A minibinder against a Deinococcus YlxR family protein

The starting design is a 71-residue minibinder that lays two helices and their connecting loop against a YlxR family protein from Deinococcus. All structures and outcomes here are computed rather than measured, and real binding may differ.

Target: MTGPNPFPVSRHVPERTCVACRRKRPQTEFRRVSRVDGEWTLVAGHRTGRGAYVCADSPACWQDKRLRRAFGAQAPDLSARLNSSD

Starting design: NQIANEYVETINLMMEDGLEIAAEATLDDMKDDIKHLAAEEGEGSEAVKEFKKKYKKTKKKFKKFRKKRRQ

Backbone model:
């Protein structure tokens, strides 16, 4: 079963700040990382107030050393997931 | 204000895990969302006032967190 539409019906698309490159872009341009079971991991969808954002179309932002500043020891796993997934 | 509480919880978790850059970026997102809400509901809205109050408190906590890490 698909969930209910989680988004407000507003036409406003909020801007978010990439933790890797610091660019501010509409949230549709991002992948979201949220804390799940004590770990920061890549999650589906967009939920206001529930995560950090990384550009979805920028391999430079997915580099381990760029993500390490934002996610520390979890950066290699996040980098691998971003590079290998959609 | 559910969104404000979610921001506070998330930023607190980021700080607990030592993620200074992520917390800073999320505070910036929170501030921008407050600006949007104020534009929609007016500066005098109770929802806006509550959102701003939580932002100020969390920002202050973040500044202390950042200061300790940079010593």
């Amino acid at each position: 079963m698909t969930g209910p539409n989680p988004f407000p019906v507003s036409r406003h698309v909020p801007e978010r700040t990439c933790v890797a490159c610091r660019r501010k872009r509409p949230q549709t341009e991002f992948r979201r990382v949220s804390r799940v079971d004590g770990e920061w991991t890549l999650v589906a969808g967009h939920r206001t107030g529930r995560g950090a954002y990384v550009c979805a179309d920028s391999p430079a932002c997915w580099q381990d050393k760029r993500l390490r500043r934002a996610f520390g020891a979890q950066a290699p796993d996040l980098s691998a997931r971003l590079n290998s997934s959609d | 204000n559910q969104i404000a509480n979610e921001y506070v919880e998330t930023i607190n978790l980021m700080m607990e895990d030592g993620l200074e850059i992520a917390a800073e970026a999320t505070l910036d997102d929170m501030k921008d969302d407050i600006k949007h809400l104020a534009a929609e509901e007016g500066e005098g809205s109770e929802a806006v006032k509550e959102f701003k109050k939580k932002y100020k408190k969390t920002k202050k906590k973040f500044k202390k967190f950042r200061k300790k890490r940079r010593q």

The binder's first helix runs along the target's Arg47 to Arg50 stretch and ends at its strand residues Arg35 and Trp40. The binder's loop and the start of its second helix meet a helical patch of the target, Arg69 to Phe71. The second helix then presents aspartates to the target's strand residues Arg16, Thr17, Arg22 and Lys24.

Owing to I3M/Y7F, the complex is predicted to strengthen. In the binder's first helix, Met3 rests against target Thr48 as isoleucine did, while Phe7 stays on target Gly49 but leaves Thr48. Removing a hydroxyl with no evident partner may help, though neither edit is tested alone. Both are carried forward.

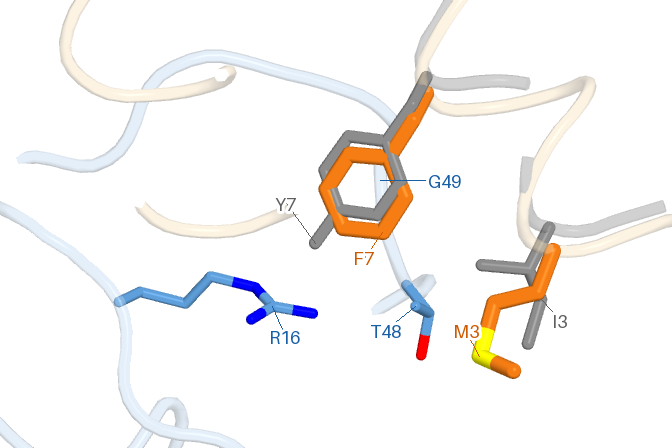
I3M/Y7F near target Arg16, Thr48 and Gly49, with old side chains in gray, new ones in orange and target residues in blue. In every panel, a dashed line is a polar contact in that particular model; the text counts only contacts that most of the models share.

One would expect the E6L mutant to bind more tightly than the running best. The binder's first helix gives up a salt bridge to target Arg47, and Leu6 lies against the target's Gly49 and Arg50. Nonpolar contact with this loop seems to be worth more than the charge pair. The edit is kept.

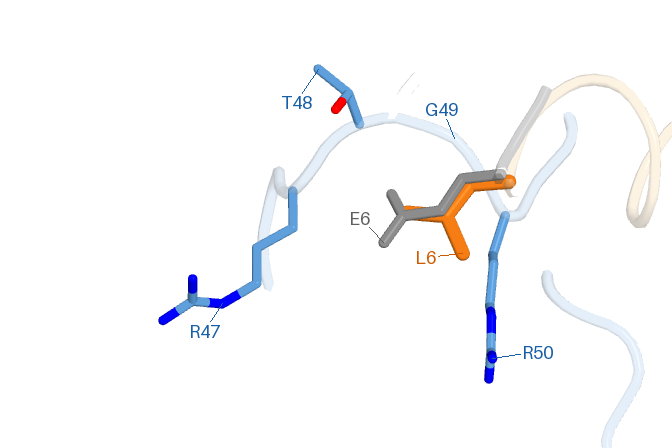
E6L beside target Arg47, Thr48, Gly49 and Arg50.

Assuming the binder acquires L6E/H36Y, the modelled complex is less stable. The restored glutamate only grazes the target loop that leucine covered, while binder Tyr36, in the second helix, meets target His12 as histidine did. Undoing the previous gain could account for the decline. Neither edit is kept.

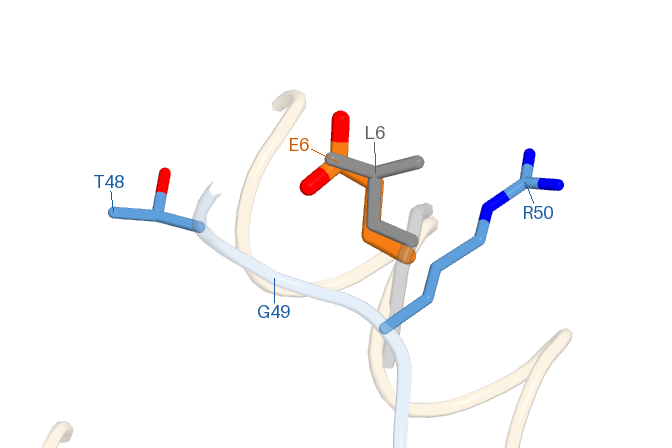
L6E beside target Thr48, Gly49 and Arg50.

With D17R/L19V, the predicted complex weakens greatly, and the pair is dropped. Binder Asp17 had a salt bridge to target Arg35 and a hydrogen bond to target Trp40, while the binder's loop residue Leu19 touched Trp40 and Phe71 of the target. The mutant cannot be placed reliably, so charge repulsion and poorer coverage of the aromatic rings are only plausible causes.

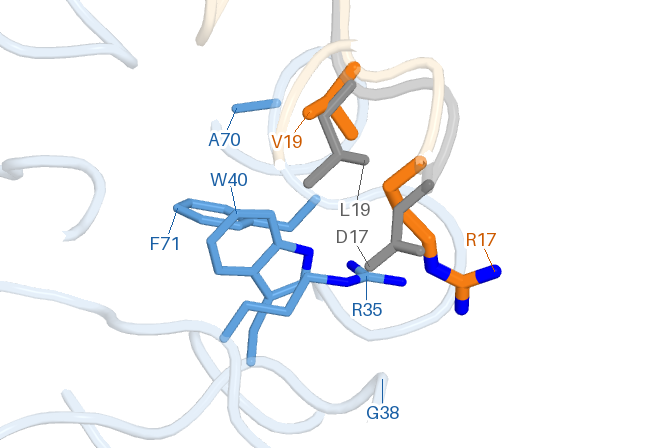
D17R/L19V with target Arg35, Trp40, Ala70 and Phe71.

The E9V/T10N mutant is expected to bind far more weakly than the running best. Binder position 9 has no lasting contact before or after, but Asn10 loses threonine's hold on target Arg50 and Gly51. Binder Met14 also leaves Gly51, and binder Asp32 parts from target Lys24. Valine and asparagine are both modest helix formers at best, which may contribute. Both are discarded.

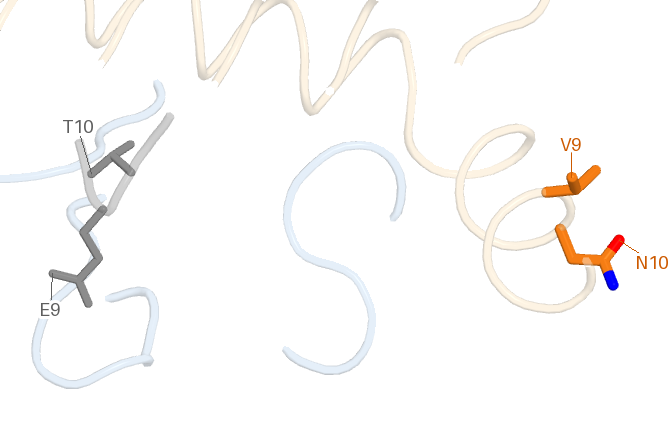
E9V/T10N with the old binder laid onto the new pose and no target residue near enough to draw.

If the binder takes on F7W/D29V, the computed complex is much less stable. In the second helix, binder Asp29 lay against target Arg16 and hydrogen-bonded to both the backbone and side chain of target Thr17. Valine's side chain cannot make those bonds, and tryptophan adds bulk where binder Phe7 only brushed the target. With no trustworthy pose for the mutant, the cause stays uncertain. The running best stands.

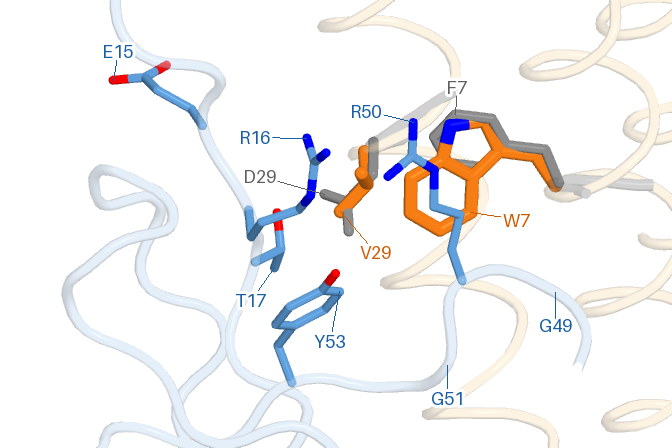
F7W/D29V with target Arg16, Thr17, Gly49 and Arg50.

Owing to L6Q/F7N, the complex is predicted to weaken sharply. Binder Gln6 still reaches target Arg50 but loses Gly49, and binder Asn7 lacks even phenylalanine's light contact. This face of the first helix probably suits nonpolar side chains better than amides, which are costly to take out of water. Neither edit survives.

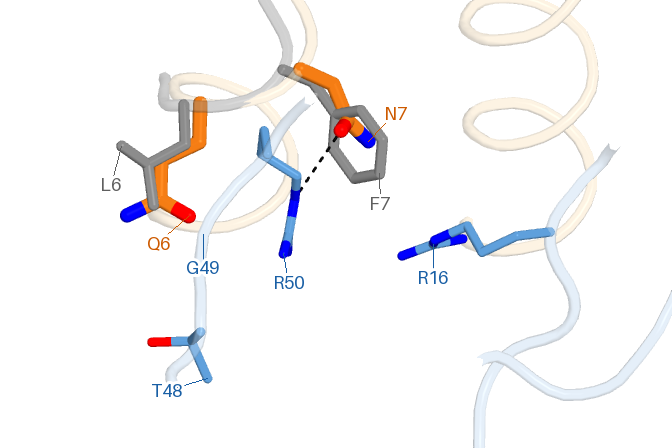
L6Q/F7N near target Arg16, Thr48, Gly49 and Arg50.

One would expect L13E/I21D to bind more weakly than the running best. Binder Glu13 stays against target Arg35 and Trp40, as leucine did. Early in the second helix, binder Asp21 gains a salt bridge to target Arg69 but loses isoleucine's contact with Ala70, and binder Met14 slips off target Gly51. The new bridge may not repay the cost of placing charges at two formerly nonpolar contacts. The pair is set aside.

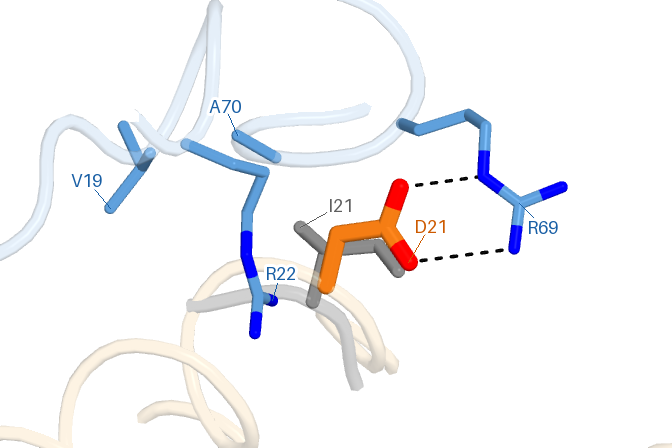
I21D among target Val19, Arg22, Arg69 and Ala70.

Assuming the binder acquires I21V/D32S, the modelled complex is more stable. Binder Val21 holds the same target residues as isoleucine, Arg69 and Ala70, with a smaller side chain. Further along the helix, Ser32 gives up the salt bridge to target Lys24 and only skims target Glu15. The contacts do not explain the gain, though they suggest that this bridge is dispensable. Both edits join the running best.

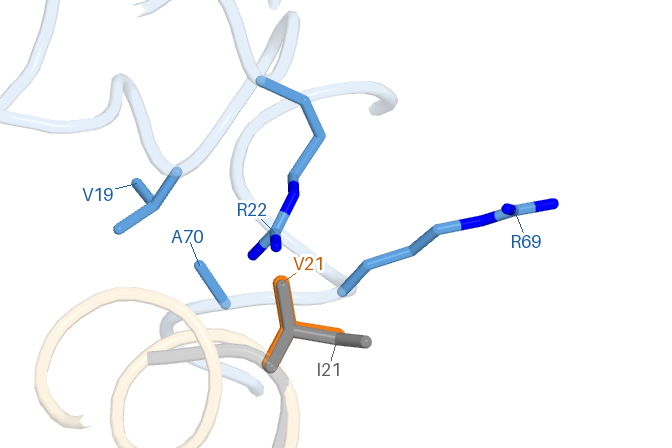
I21V among target Val19, Arg22, Arg69 and Ala70.

With D17M, the predicted complex weakens greatly. Methionine still lies against target Arg35 and Trp40 but makes neither the salt bridge nor the hydrogen bond, and binder Leu13 loses touch with Trp40. This lone edit suggests that the end of the first helix needs aspartate's polar interactions, and that filling the space is not enough. Asp17 stays in the binder.

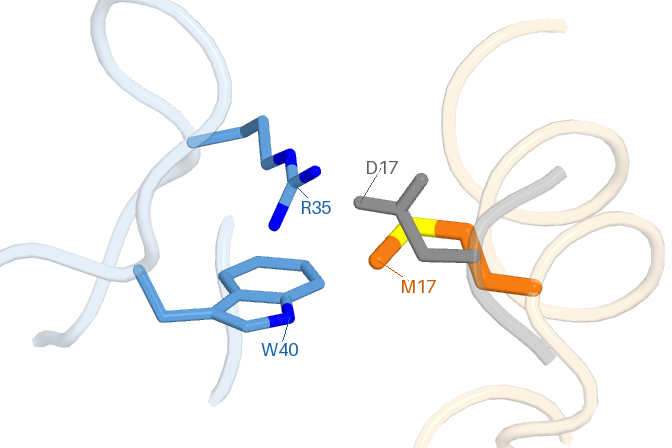
D17M against target Arg35 and Trp40.

The T10E/L13Q mutant is expected to bind less tightly than the running best. Binder Glu10 retains target Arg50 and reaches Trp40 but forms no salt bridge, while binder Gln13 keeps leucine's partners, target Arg35 and Trp40. Since the contacts persist, the cost may come from holding more polar groups against the indole ring. Both edits are dropped.

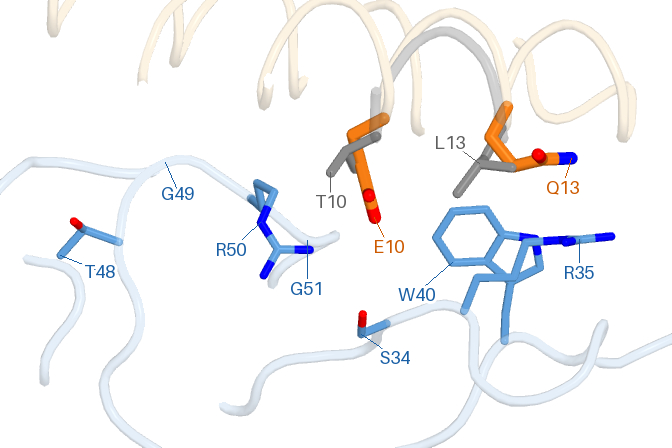
T10E/L13Q near target Arg35, Trp40 and Arg50.

Should the binder acquire E24F/H36T, the computed complex becomes less stable. In the second helix, Phe24 settles against target Arg22, which glutamate hardly reached. Binder Thr36, however, loses the hydrogen bond and close contact that histidine makes with target His12 in the running best. That loss may outweigh the added surface, and neither edit is kept.

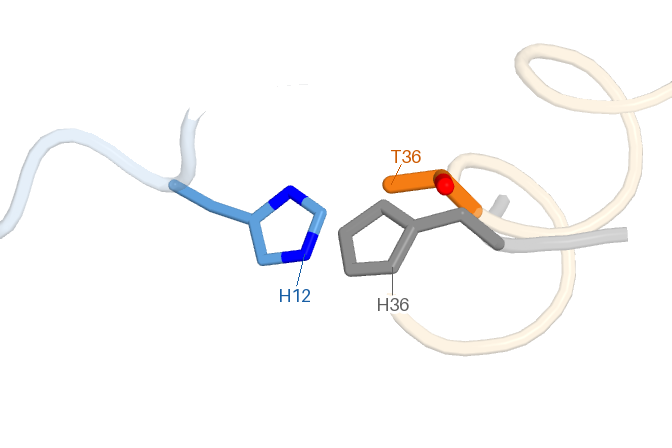
H36T beside target His12.

With T10L/T26Y, the complex is predicted to hold about as well as before. Binder Leu10 adds target Trp40 and Gly51 to its Arg50 contact, and binder Tyr26 leans on Arg50 where threonine only grazed Gly51. Binder Glu9 gains a salt bridge to that arginine, but the binder's Phe7 leaves it and its Leu13 leaves target Trp40. Gains and losses appear to cancel, and the running best is unchanged.

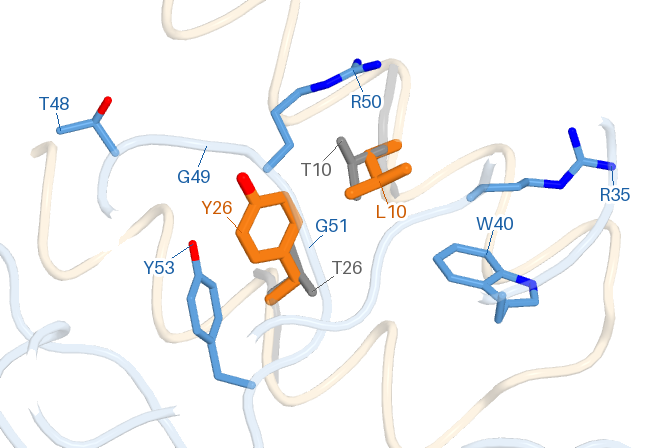
T10L/T26Y near target Trp40, Arg50, Gly51 and Tyr53.

One would expect E24L/D29E to bind far more weakly than the running best. Binder Leu24 finds no steady partner. Binder Glu29 forms a salt bridge with target Arg16 and keeps the bond to the backbone of target Thr17, but loses the one to its side chain. The binder's Ala25 also leaves Thr17, and its Asp28 parts from target Arg22. Glutamate's extra methylene may push the second helix away from the strand. The pair is rejected.

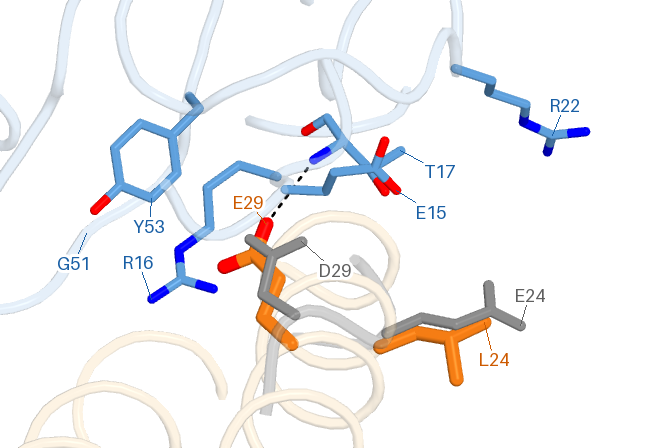
E24L/D29E near target Arg16, Thr17 and Arg22.

Assuming the binder acquires F7R/T26W, the modelled complex is much less stable. Where phenylalanine rested on target Arg50, binder Arg7 brings a positive charge close to target Arg16. Binder Trp26 spreads over the target's Gly49, Gly51 and Tyr53, and binder Glu9 pairs with Arg50, while binder Leu13 loses target Trp40. Repulsion is a likely cause, although tryptophan's bulk may share the blame. Neither edit is carried forward.

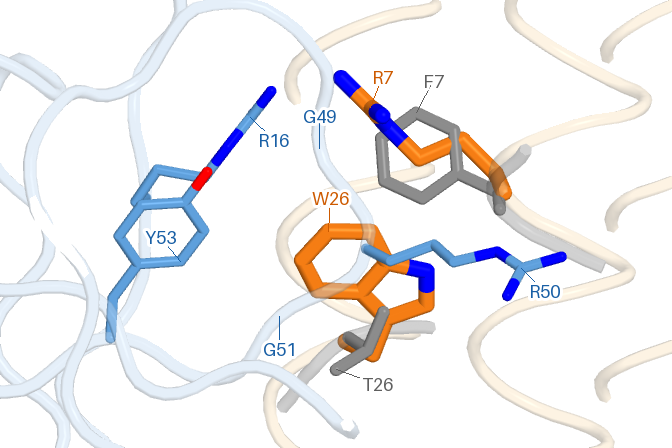
F7R/T26W with target Arg16, Gly49, Arg50, Gly51 and Tyr53.

Owing to T10L/H36F, the predicted complex weakens. Binder Leu10 again reaches target Trp40, Arg50 and Gly51, while binder Phe36 touches target His12 without a hydrogen bond. New links from binder Ser32 to the backbone of target Glu15 and from binder Asp33 to target Arg50 do not compensate. Since T10L was tolerated in another pairing, suspicion falls on the lost histidine bond. Both edits are left behind.

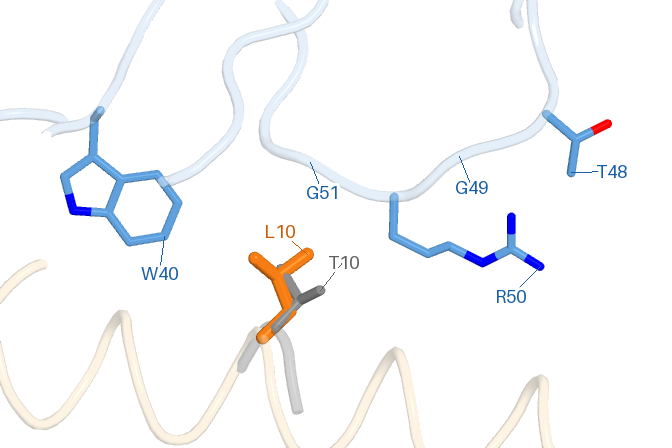
T10L near target Trp40, Arg50 and Gly51.

The E43A mutant is expected to bind about as tightly as the running best. This binder loop position has no steady contact with the target as either residue, which fits the outcome. Elsewhere, binder Thr10 picks up target Gly51 and binder Phe7 loses target Arg50. The edit is not adopted.

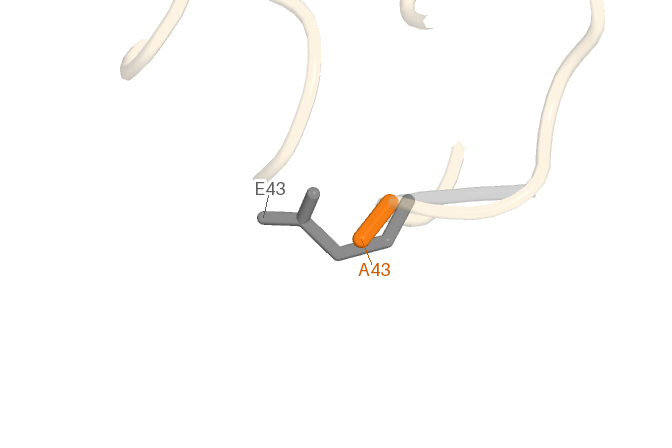
E43A, with no target residue close enough to draw.

If the binder takes on F7Y/H36Q, the computed complex is far less stable. Binder Tyr7 stays on target Arg50 and adds a hydrogen bond to target Arg16, whereas binder Gln36 scarcely reaches target His12. Losing the histidine pairing probably hurts, and the restored hydroxyl may too, but the contacts do not fully explain so large a drop. Neither edit is kept.

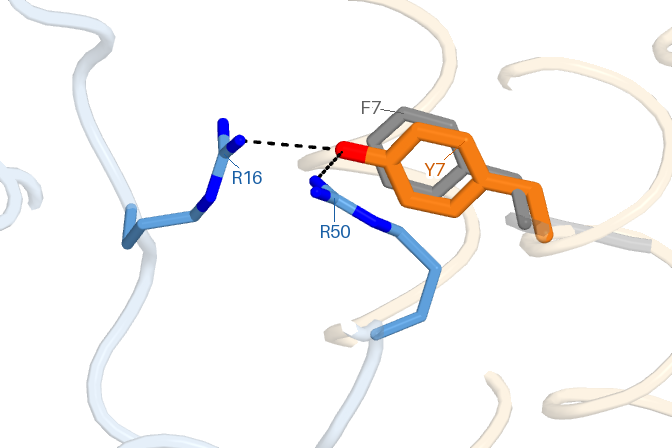
F7Y beside target Arg16 and Arg50.

The best design overall carries I3M/E6L/Y7F/I21V/D32S. It is predicted to bind far better than the starting design, and its interface is modelled with confidence.

Final design: NQMANLFVETINLMMEDGLEVAAEATLDDMKSDIKHLAAEEGEGSEAVKEFKKKYKKTKKKFKKFRKKRRQ

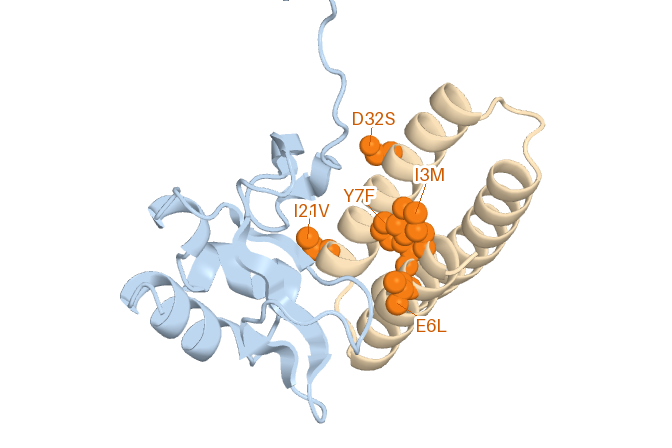
The whole final complex, with the target in pale blue, the binder in pale orange and side chains that differ from the start as orange spheres.

The predictions favor a binder that meets this arginine-rich target with precisely placed aspartates and nonpolar contacts between them. The clearest anchor is binder Asp17, bonded to target Arg35 and Trp40. Binder Asp29 appears to have the length needed for target Thr17, and the binder's Asp28 and Asp33, never varied, pair with target Arg22 and Arg16. Binder His36 looks worth keeping opposite target His12, since every mutant replacing it fares worse, though each also carries a second edit.

The favored nonpolar side chains are the binder's Leu6 and Phe7 on target Arg50, its Leu13, Met14 and Leu19 around target Trp40, and its Val21 on target Arg69 and Ala70. Only Leu6 is supported by an edit made alone, and Met14 is untested. Binder position 10 suits threonine and may tolerate leucine.

The predictions argue against charged or amide side chains at those nonpolar contacts, positive charge near target Arg16 or Arg35, and replacing the binder's Asp17 or Asp29. Nor do they reward every salt bridge: the best design does without the starting ones to target Arg47 and Lys24.